User: The target is bacterial nicotinamide-nucleotide amidase.

Target sequence: MELHISLSQKLGALLRDNQHVMTTAESCTGGGVASAVTDVAGSSQWFDRAFVTYSNAAKMEMLGVSEATLAQHGAVSEPVVKEMVLGALQHSHATIGVAISGIAGPDGGSEDKPVGTVCFGFADQPGWLQIETCHFAGDRATVRAKAVTHALNVICQHLED

Starting binder: EYEDLRPVERRYNGFIYLDVYDGDERVAVLMVTEEELERGVEFFYRGRRYRFRRRRGRIERLR

A model of the two together, with the target as the first chain:
């Protein structure tokens, strides 16, 4: 909570200094990344929009995620978050973005994708593409909070080089 | 396929991360607290349970 505001302030400065405008494509975080970024006054200068794609239909309709990719890999997968982040950049004015799809729990996990599995896709216009699978311990609220923090951390670290 | 996974600790912005490698490939990222790491963190990968714990300043795999 307090840690998010400090991190959001750092991110805002880095985005501004690098002339980036951010978008998000969020599933399990429900808009939490966008909320964290926009907690900073003046954030309309470096934040464009968020896509909250909580269903497969929303991922397809809002971000252009292919039905085949969802069918083959499932919504919580690296191929899907890759399409989500590229779609978010394509359908916005942003130059950098993050996509998040995961299993925050308490239900929905499997042996191969237990509760706490969260996939991330990061991309920017110069060509950065970073796809990750993360595992976060804790209850639903903790998993969602860690996912938000991680999204901010990765972009900050990338912009610091 | 059954090679031991190697956790590599890194810190950023006051957060602790374990980058988990299978050979040269990073197959997972864990974000953990010091308390979680002292108790042991579980990670399931390809049907196997891995458990990592800090002990005497180092990350060790428990089994």
């Amino acid at each position: 909570m307090e840690l998010h505001i400090s991190l959001s302030q750092k991110l805002g400065a880095l985005l501004r200094d690098n002339q980036h405008v951010m978008t998000t494509a969020e599933s399990c975080t429900g808009g939490g990344v966008a909320s964290a970024v926009t907690d900073v006054a003046g954030s309309s200068q470096w934040f464009d929009r968020a896509f909250v794609t909580y269903s497969n239909a929303a991922k397809m309709e809002m971000l252009g995620v292919s039905e085949a990719t969802l069918a083959q890999h499932g919504a919580v997968s690296e191929p899907v978050v890759k399409e989500m982040v590229l779609g978010a950049l394509q359908h916005s004015h942003a130059t950098i973005g993050v996509a998040i799809s995961g299993i925050a729990g308490p239900d929905g996990g499997s042996e191969d994708k237990p509760v706490g599995t969260v996939c991330f896709g990061f991309a920017d216009q110069p060509g950065w593409l970073q796809i990750e699978t993360c595992h976060f311990a804790g209850d639903r609220a903790t998993v969602r909070a860690k996912a938000v923090t991680h999204a901010l951390n990765v972009i900050c670290q990338h912009l610091e080089d | 396929e059954y090679e031991d996974l190697r956790p590599v600790e890194r810190r950023y912005n006051g957060f602790i991360y374990l980058d988990v490698y299978d050979g040269d490939e990073r197959v997972a990222v864990l974000m953990v607290t010091e308390e979680e790491l002292e108790r042991g963190v579980e990670f399931f990968y390809r049907g196997r349970r891995y458990r990592f714990r800090r002990r005497r300043g180092r990350i060790e795999r428990l089994r």

Expert: Every structure and every effect on binding described here is computed, not measured.

User: In the binder, helix residue Glu36 forms a salt bridge with target Lys146, and strand residue Phe43 rests against target His135. Does p.Glu36Asp + p.Phe43Leu make binding less effective?

Expert: Yes, it is predicted to be less effective, so the starting design remains the baseline. Leu43 still meets target His135, but binder Leu30 no longer does, and Asp36 loses the salt bridge. Aspartate may be too short to reach, though neither swap is tested alone.

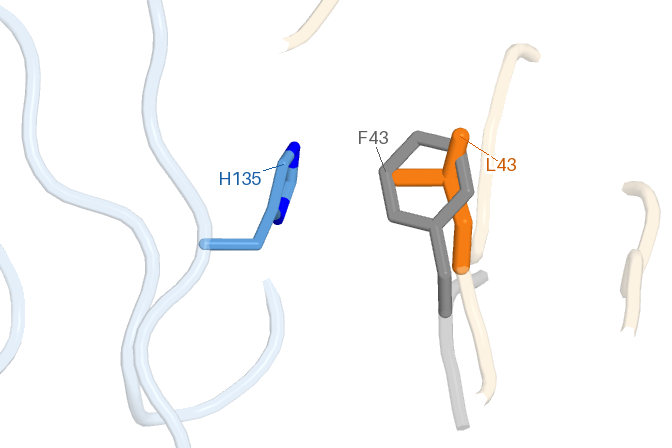
The p.Phe43Leu swap beside target His135, with the old side chain gray, the new one orange and the target blue. Throughout, dashed lines are the polar contacts of just the one model drawn; the text goes by what most predictions agree on, which may be fewer bonds.

User: Binder Met31, on the third strand, nestles among target Phe136, Lys146, Thr149 and His150, its backbone hydrogen-bonding to Lys146. Binder loop residue Gly47 grazes target Glu111 and Asp112. Would p.Met31Arg + p.Gly47Met be an upgrade?

Expert: No, a large predicted downgrade. The binder can no longer be placed reliably. Burying a charge in methionine's place is a plausible cause, but the loop swap could contribute.

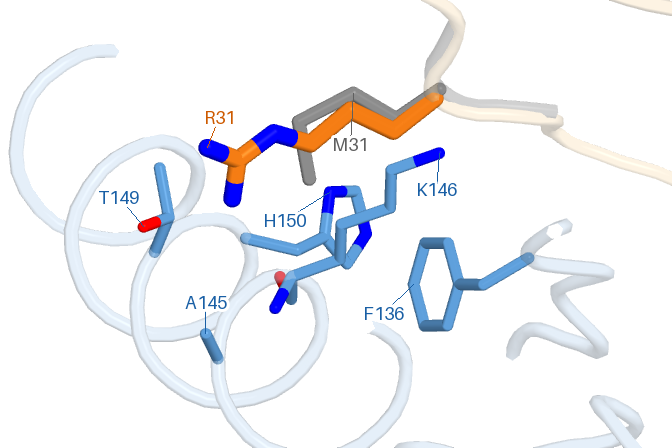
The p.Met31Arg swap, laid onto the earlier pose, near target Phe136, Lys146, Thr149 and His150.

User: If the binder carried only p.Met31Val at that same site, would binding get stronger?

Expert: No, it is expected to weaken sharply. No dependable bound arrangement emerges. Hydrophobicity alone seems insufficient: short, branched valine probably cannot fill the space that flexible methionine reaches.

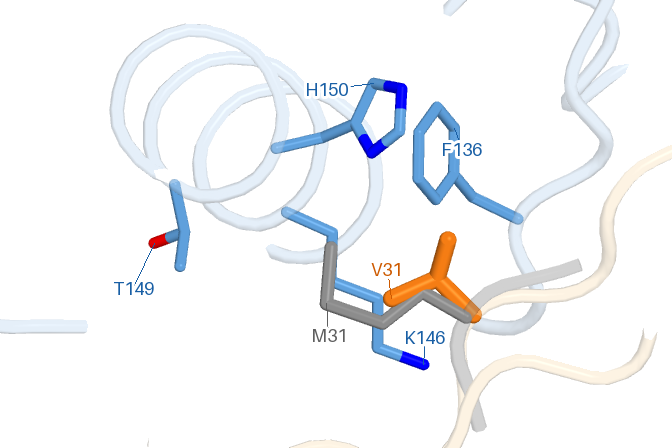
The p.Met31Val swap with target Phe136, Lys146, Thr149 and His150.

User: On the binder's second strand, Phe15 touches target Thr149, while Tyr17 lies against target His150 and hydrogen-bonds to it and Asn153. Does p.Phe15Tyr + p.Tyr17Glu help or hurt?

Expert: It hurts predicted binding badly. The new contacts are too uncertain to describe. Glutamate probably cannot replace the tyrosine ring against target His150, although the pairing leaves the cause open.

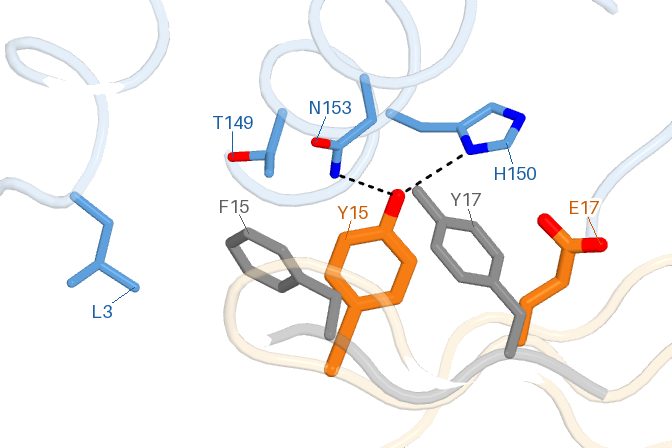
The p.Phe15Tyr + p.Tyr17Glu swaps with target Leu3, Thr149, His150 and Asn153.

User: Binder loop residue Asn13 hydrogen-bonds to target Lys10 and Asn153. Does p.Asn13Asp make the binder less effective?

Expert: No, it is modelled as about equally effective, and the baseline keeps Asn13. Asp13 forms a salt bridge with target Lys10 but drops the bond to Asn153. Binder Tyr12 and Phe15 gain packing against target Glu160 and Asn153, respectively. The gains and the loss may cancel.

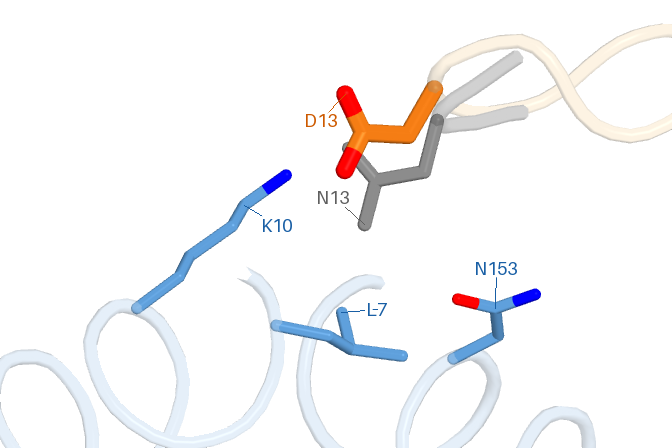
The p.Asn13Asp swap with target Leu7, Lys10 and Asn153.

User: Binder Tyr12, on the first strand, lies along target Asn153, Cys156 and Gln157, hydrogen-bonding to Lys10, Glu160 and the Gln157 backbone. Binder Arg26, on the third, forms a salt bridge with target Glu132. Suppose someone swaps in p.Tyr12Trp + p.Arg26Glu. Is that an upgrade?

Expert: No, the prediction is a steep downgrade. The binder's position becomes uncertain. Tryptophan adds bulk and lacks the hydroxyl, while Glu26 would face a like charge, so either could be responsible.

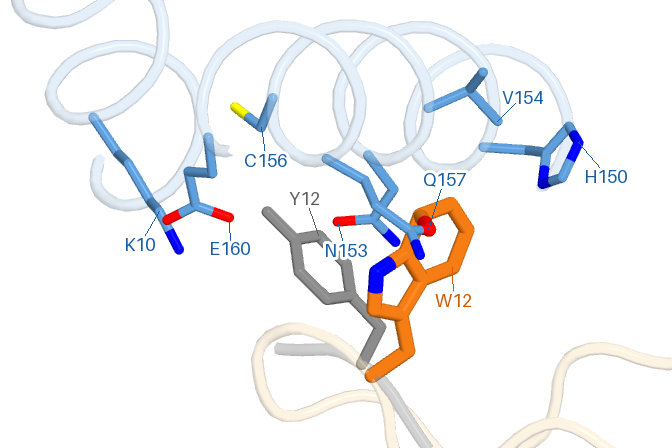
The p.Tyr12Trp swap with target Lys10, Asn153, Cys156, Gln157 and Glu160.

User: Binder Val29, on the third strand, makes backbone-to-backbone hydrogen bonds with target Thr133 and His135 and touches Cys134. Would p.Val29Ser strengthen binding?

Expert: No, computed binding weakens greatly. The complex has no trustworthy geometry. Serine has the same backbone groups, so the likely loss is valine's nonpolar packing and its branched shape, which favors strands.

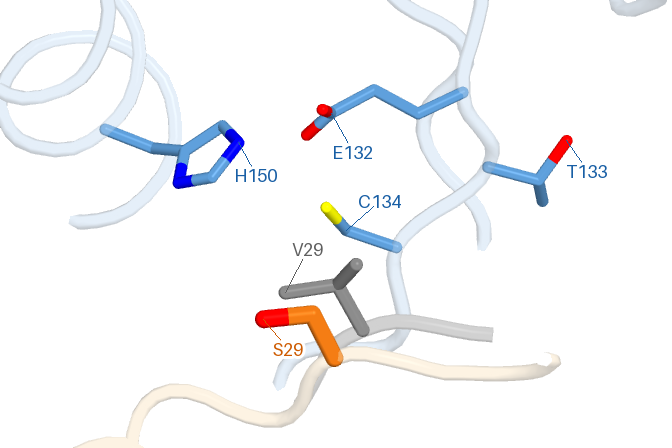
The p.Val29Ser swap with target Glu132, Thr133, Cys134 and His150.

User: Binder Phe43, on the fourth strand, leans on target His135. Does p.Phe43Thr help or hurt?

Expert: It helps in the prediction and joins the baseline. Thr43 keeps touching target His135 and adds a hydrogen bond to it. Binder Phe44 now reaches that histidine too, while binder Met31 loses contact with target His150. A small polar neighbor may suit the histidine better than a bulky ring.

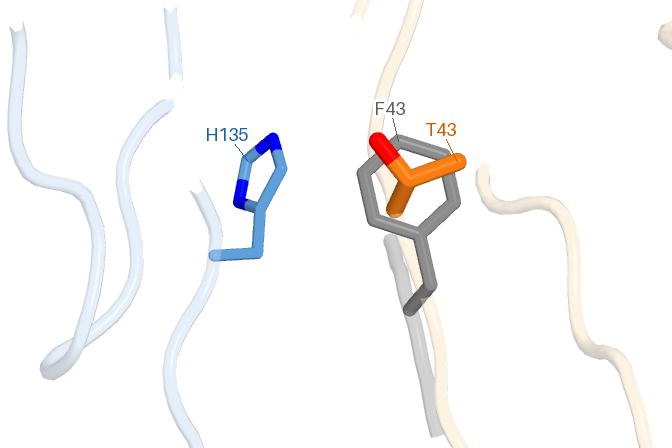
The p.Phe43Thr swap with target His135.

User: Binder Asn13 bonds to target Lys10 and Asn153, and binder Phe44, on the fourth strand, sits against target Pro114 and His135. Does p.Asn13Gly + p.Phe44Arg make binding less effective?

Expert: Yes, it is predicted to be less effective than the new baseline. Gly13 makes no lasting contact, and binder Tyr12 loses target Cys156. Arg44 keeps target Pro114 and bonds to the Glu111 backbone, but leaves His135. The losses apparently outweigh that bond and binder Met31's regained contact with target His150.

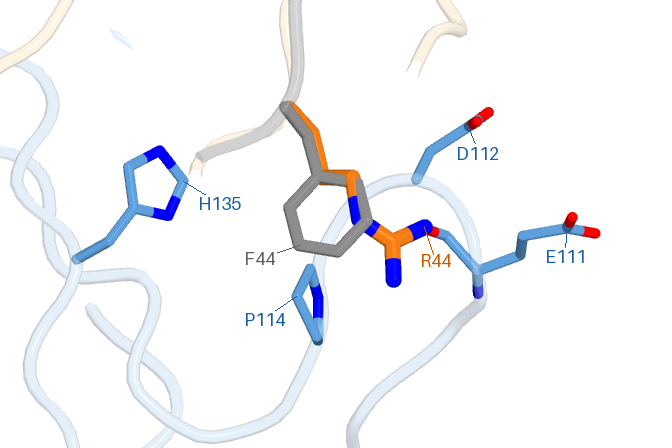
The p.Phe44Arg swap with target Glu111, Asp112, Pro114 and His135.

User: Binder Val29 pairs with the target strand around Cys134, and binder Met31 contacts target Phe136, Lys146 and Thr149. Would p.Val29Trp + p.Met31Phe be an upgrade?

Expert: No, a major downgrade in modelled binding. There is no credible docked arrangement. The large rings may crowd the paired strands apart, though their separate effects are unknown.

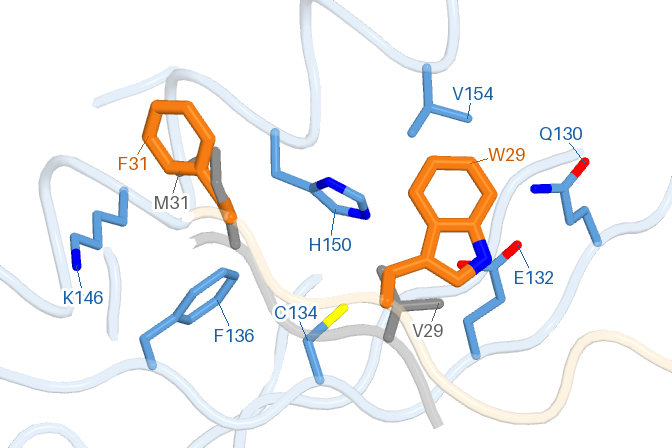
The p.Val29Trp + p.Met31Phe swaps with target Cys134, Phe136, Lys146 and His150.

User: Binder Met31 shares target Lys146 with binder Glu36, which forms the salt bridge and also touches target Ala137. If the binder carried p.Met31His + p.Glu36Phe, would binding get stronger?

Expert: No, it is expected to be far weaker. How the chains meet is unresolved. Histidine is more polar and rigid than methionine, and phenylalanine cannot form a salt bridge, so both may hurt.

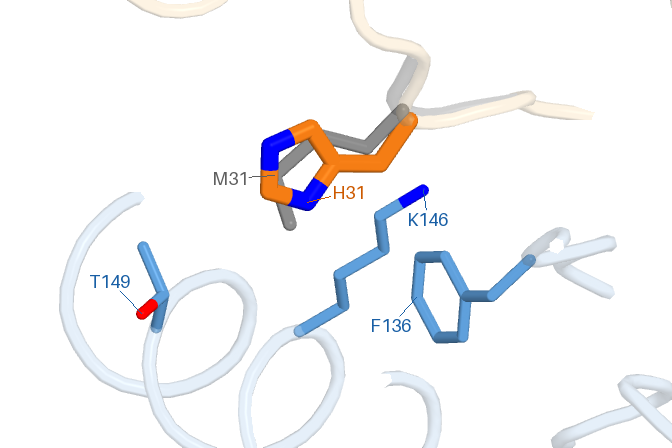
The p.Met31His swap, laid onto the earlier pose, with target Phe136, Lys146 and Thr149.

User: Binder Phe15 now contacts target Leu3 and Thr149, while binder Ala28, on the third strand, only brushes target Thr133 and His135. Does p.Phe15Asn + p.Ala28Asp help or hurt?

Expert: It helps predicted binding, and both swaps join Thr43 in the baseline. Asn15 hydrogen-bonds to target Asn153. Asp28 settles against target His135, bonding to its backbone and side chain. Binder Thr43 loses its contacts with that histidine, while binder Met31 regains target His150. The new polar pairings probably explain the gain, but neither swap can be credited alone.

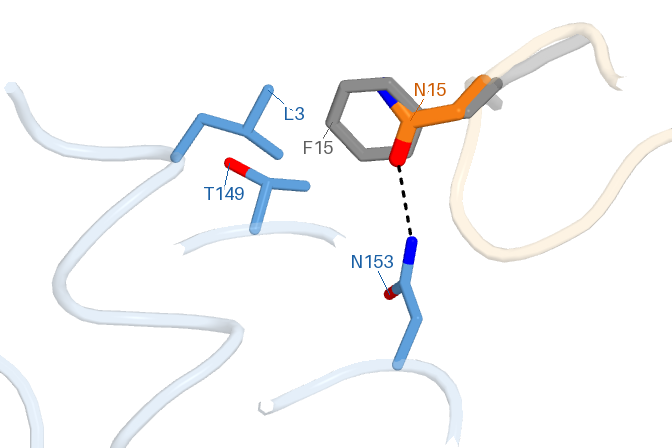
The p.Phe15Asn swap with target Leu3, Thr149 and Asn153.

User: Binder Tyr17 still bonds to target His150 and Asn153, and binder Val32, on the third strand, hardly reaches target Lys146. Does p.Tyr17His + p.Val32Trp make the binder less effective?

Expert: Yes, far less effective by computation. Its placement is unreliable. Histidine may fall short of tyrosine's partners, and tryptophan may not fit.

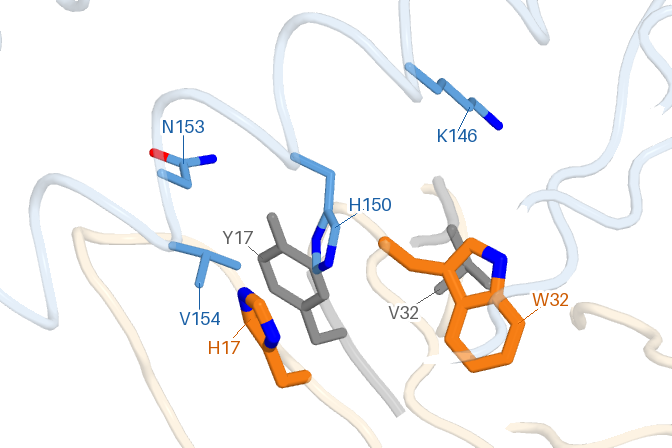
The p.Tyr17His + p.Val32Trp swaps with target Lys146, His150, Asn153 and Val154.

User: Binder Val29 lies along target Thr133, Cys134 and His135, and binder Phe44 touches target Pro114 and His135. Suppose someone swaps in p.Val29Thr + p.Phe44Arg. Is that an upgrade?

Expert: No, a predicted downgrade. Thr29, branched like valine, preserves the backbone bonds and the contact with target Cys134. Arg44 keeps target Pro114 and gains a salt bridge and a hydrogen bond with Glu111, yet again leaves His135. That loss may matter, as may threonine's polarity.

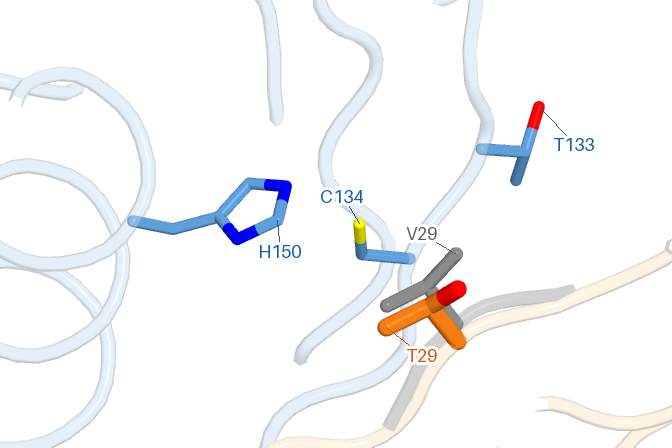
The p.Val29Thr swap with target Thr133, Cys134 and His150.

User: Binder Tyr12 covers target Asn153, Cys156 and Gln157, bonding to Glu160 and the Gln157 backbone. Would p.Tyr12Leu strengthen binding?

Expert: No, modelled binding weakens greatly. Leu12 still touches target Asn153 and Gln157 but loses Cys156 and the hydrogen bonds. A new contact between binder Asn13 and target Leu7 does not compensate. This target helix seems to favor tyrosine's ring and hydroxyl.

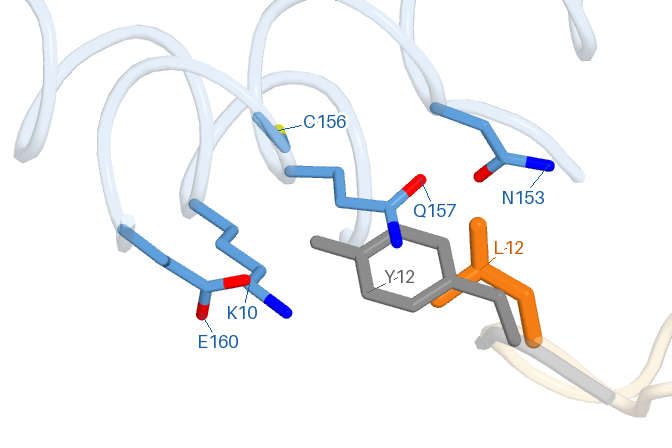
The p.Tyr12Leu swap with target Lys10, Asn153, Cys156, Gln157 and Glu160.

User: Binder Tyr17 rests on target His150 and bonds to it and Asn153. Does p.Tyr17Leu help or hurt?

Expert: It hurts severely in the prediction. No convincing complex emerges. Leucine has neither the ring nor the hydroxyl, and the earlier glutamate and histidine variants also fit a need for tyrosine's shape and reach.

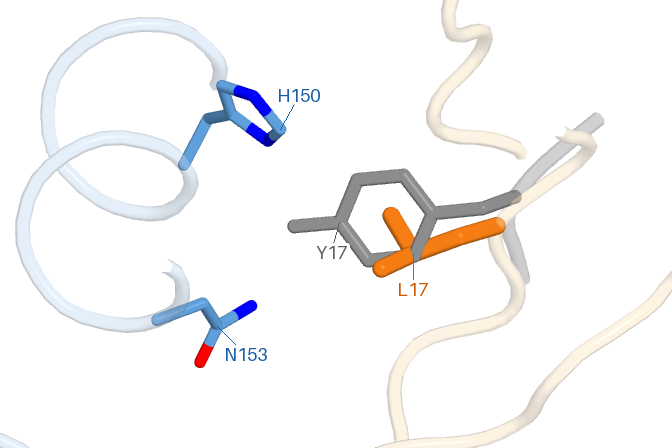
The p.Tyr17Leu swap with target His150 and Asn153.

User: Which design is best overall?

Expert: The baseline carrying p.Phe15Asn + p.Ala28Asp + p.Phe43Thr. It is predicted to bind far better than the start, with a confidently modelled interface.

Final binder: EYEDLRPVERRYNGNIYLDVYDGDERVDVLMVTEEELERGVETFYRGRRYRFRRRRGRIERLR

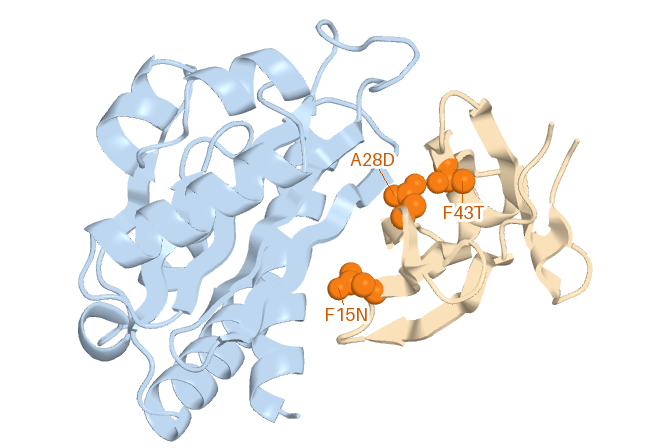
The final complex, with the target pale blue, the binder pale orange and the changed side chains as orange spheres.

User: What does this target want from a binder?

Expert: The predictions favor a binder strand paired with target Thr133 to His135, with compact, branched valine at binder position 29 and long, flexible methionine at 31 reaching target Phe136 and the neighboring helix. Along that helix they favor tyrosines at binder positions 12 and 17, which combine packing with hydrogen bonding. A lone swap at each of these positions sharply weakens predicted binding.

Around this core they favor small polar side chains: binder Asn15 and Asp28, as a pair, facing target Asn153 and His135, and binder Thr43, although its direct contact does not persist. Asparagine and aspartate serve about equally at binder position 13. Binder Arg26 and Glu36, opposite target Glu132 and Lys146, and aromatic binder Phe44 also look worth keeping, though that evidence comes only from combined swaps.

The predictions argue against shrinking the core side chains or removing the tyrosine rings and, less certainly, against putting charge or extra bulk in their place. A new salt bridge does not ensure a predicted gain when existing contacts are lost.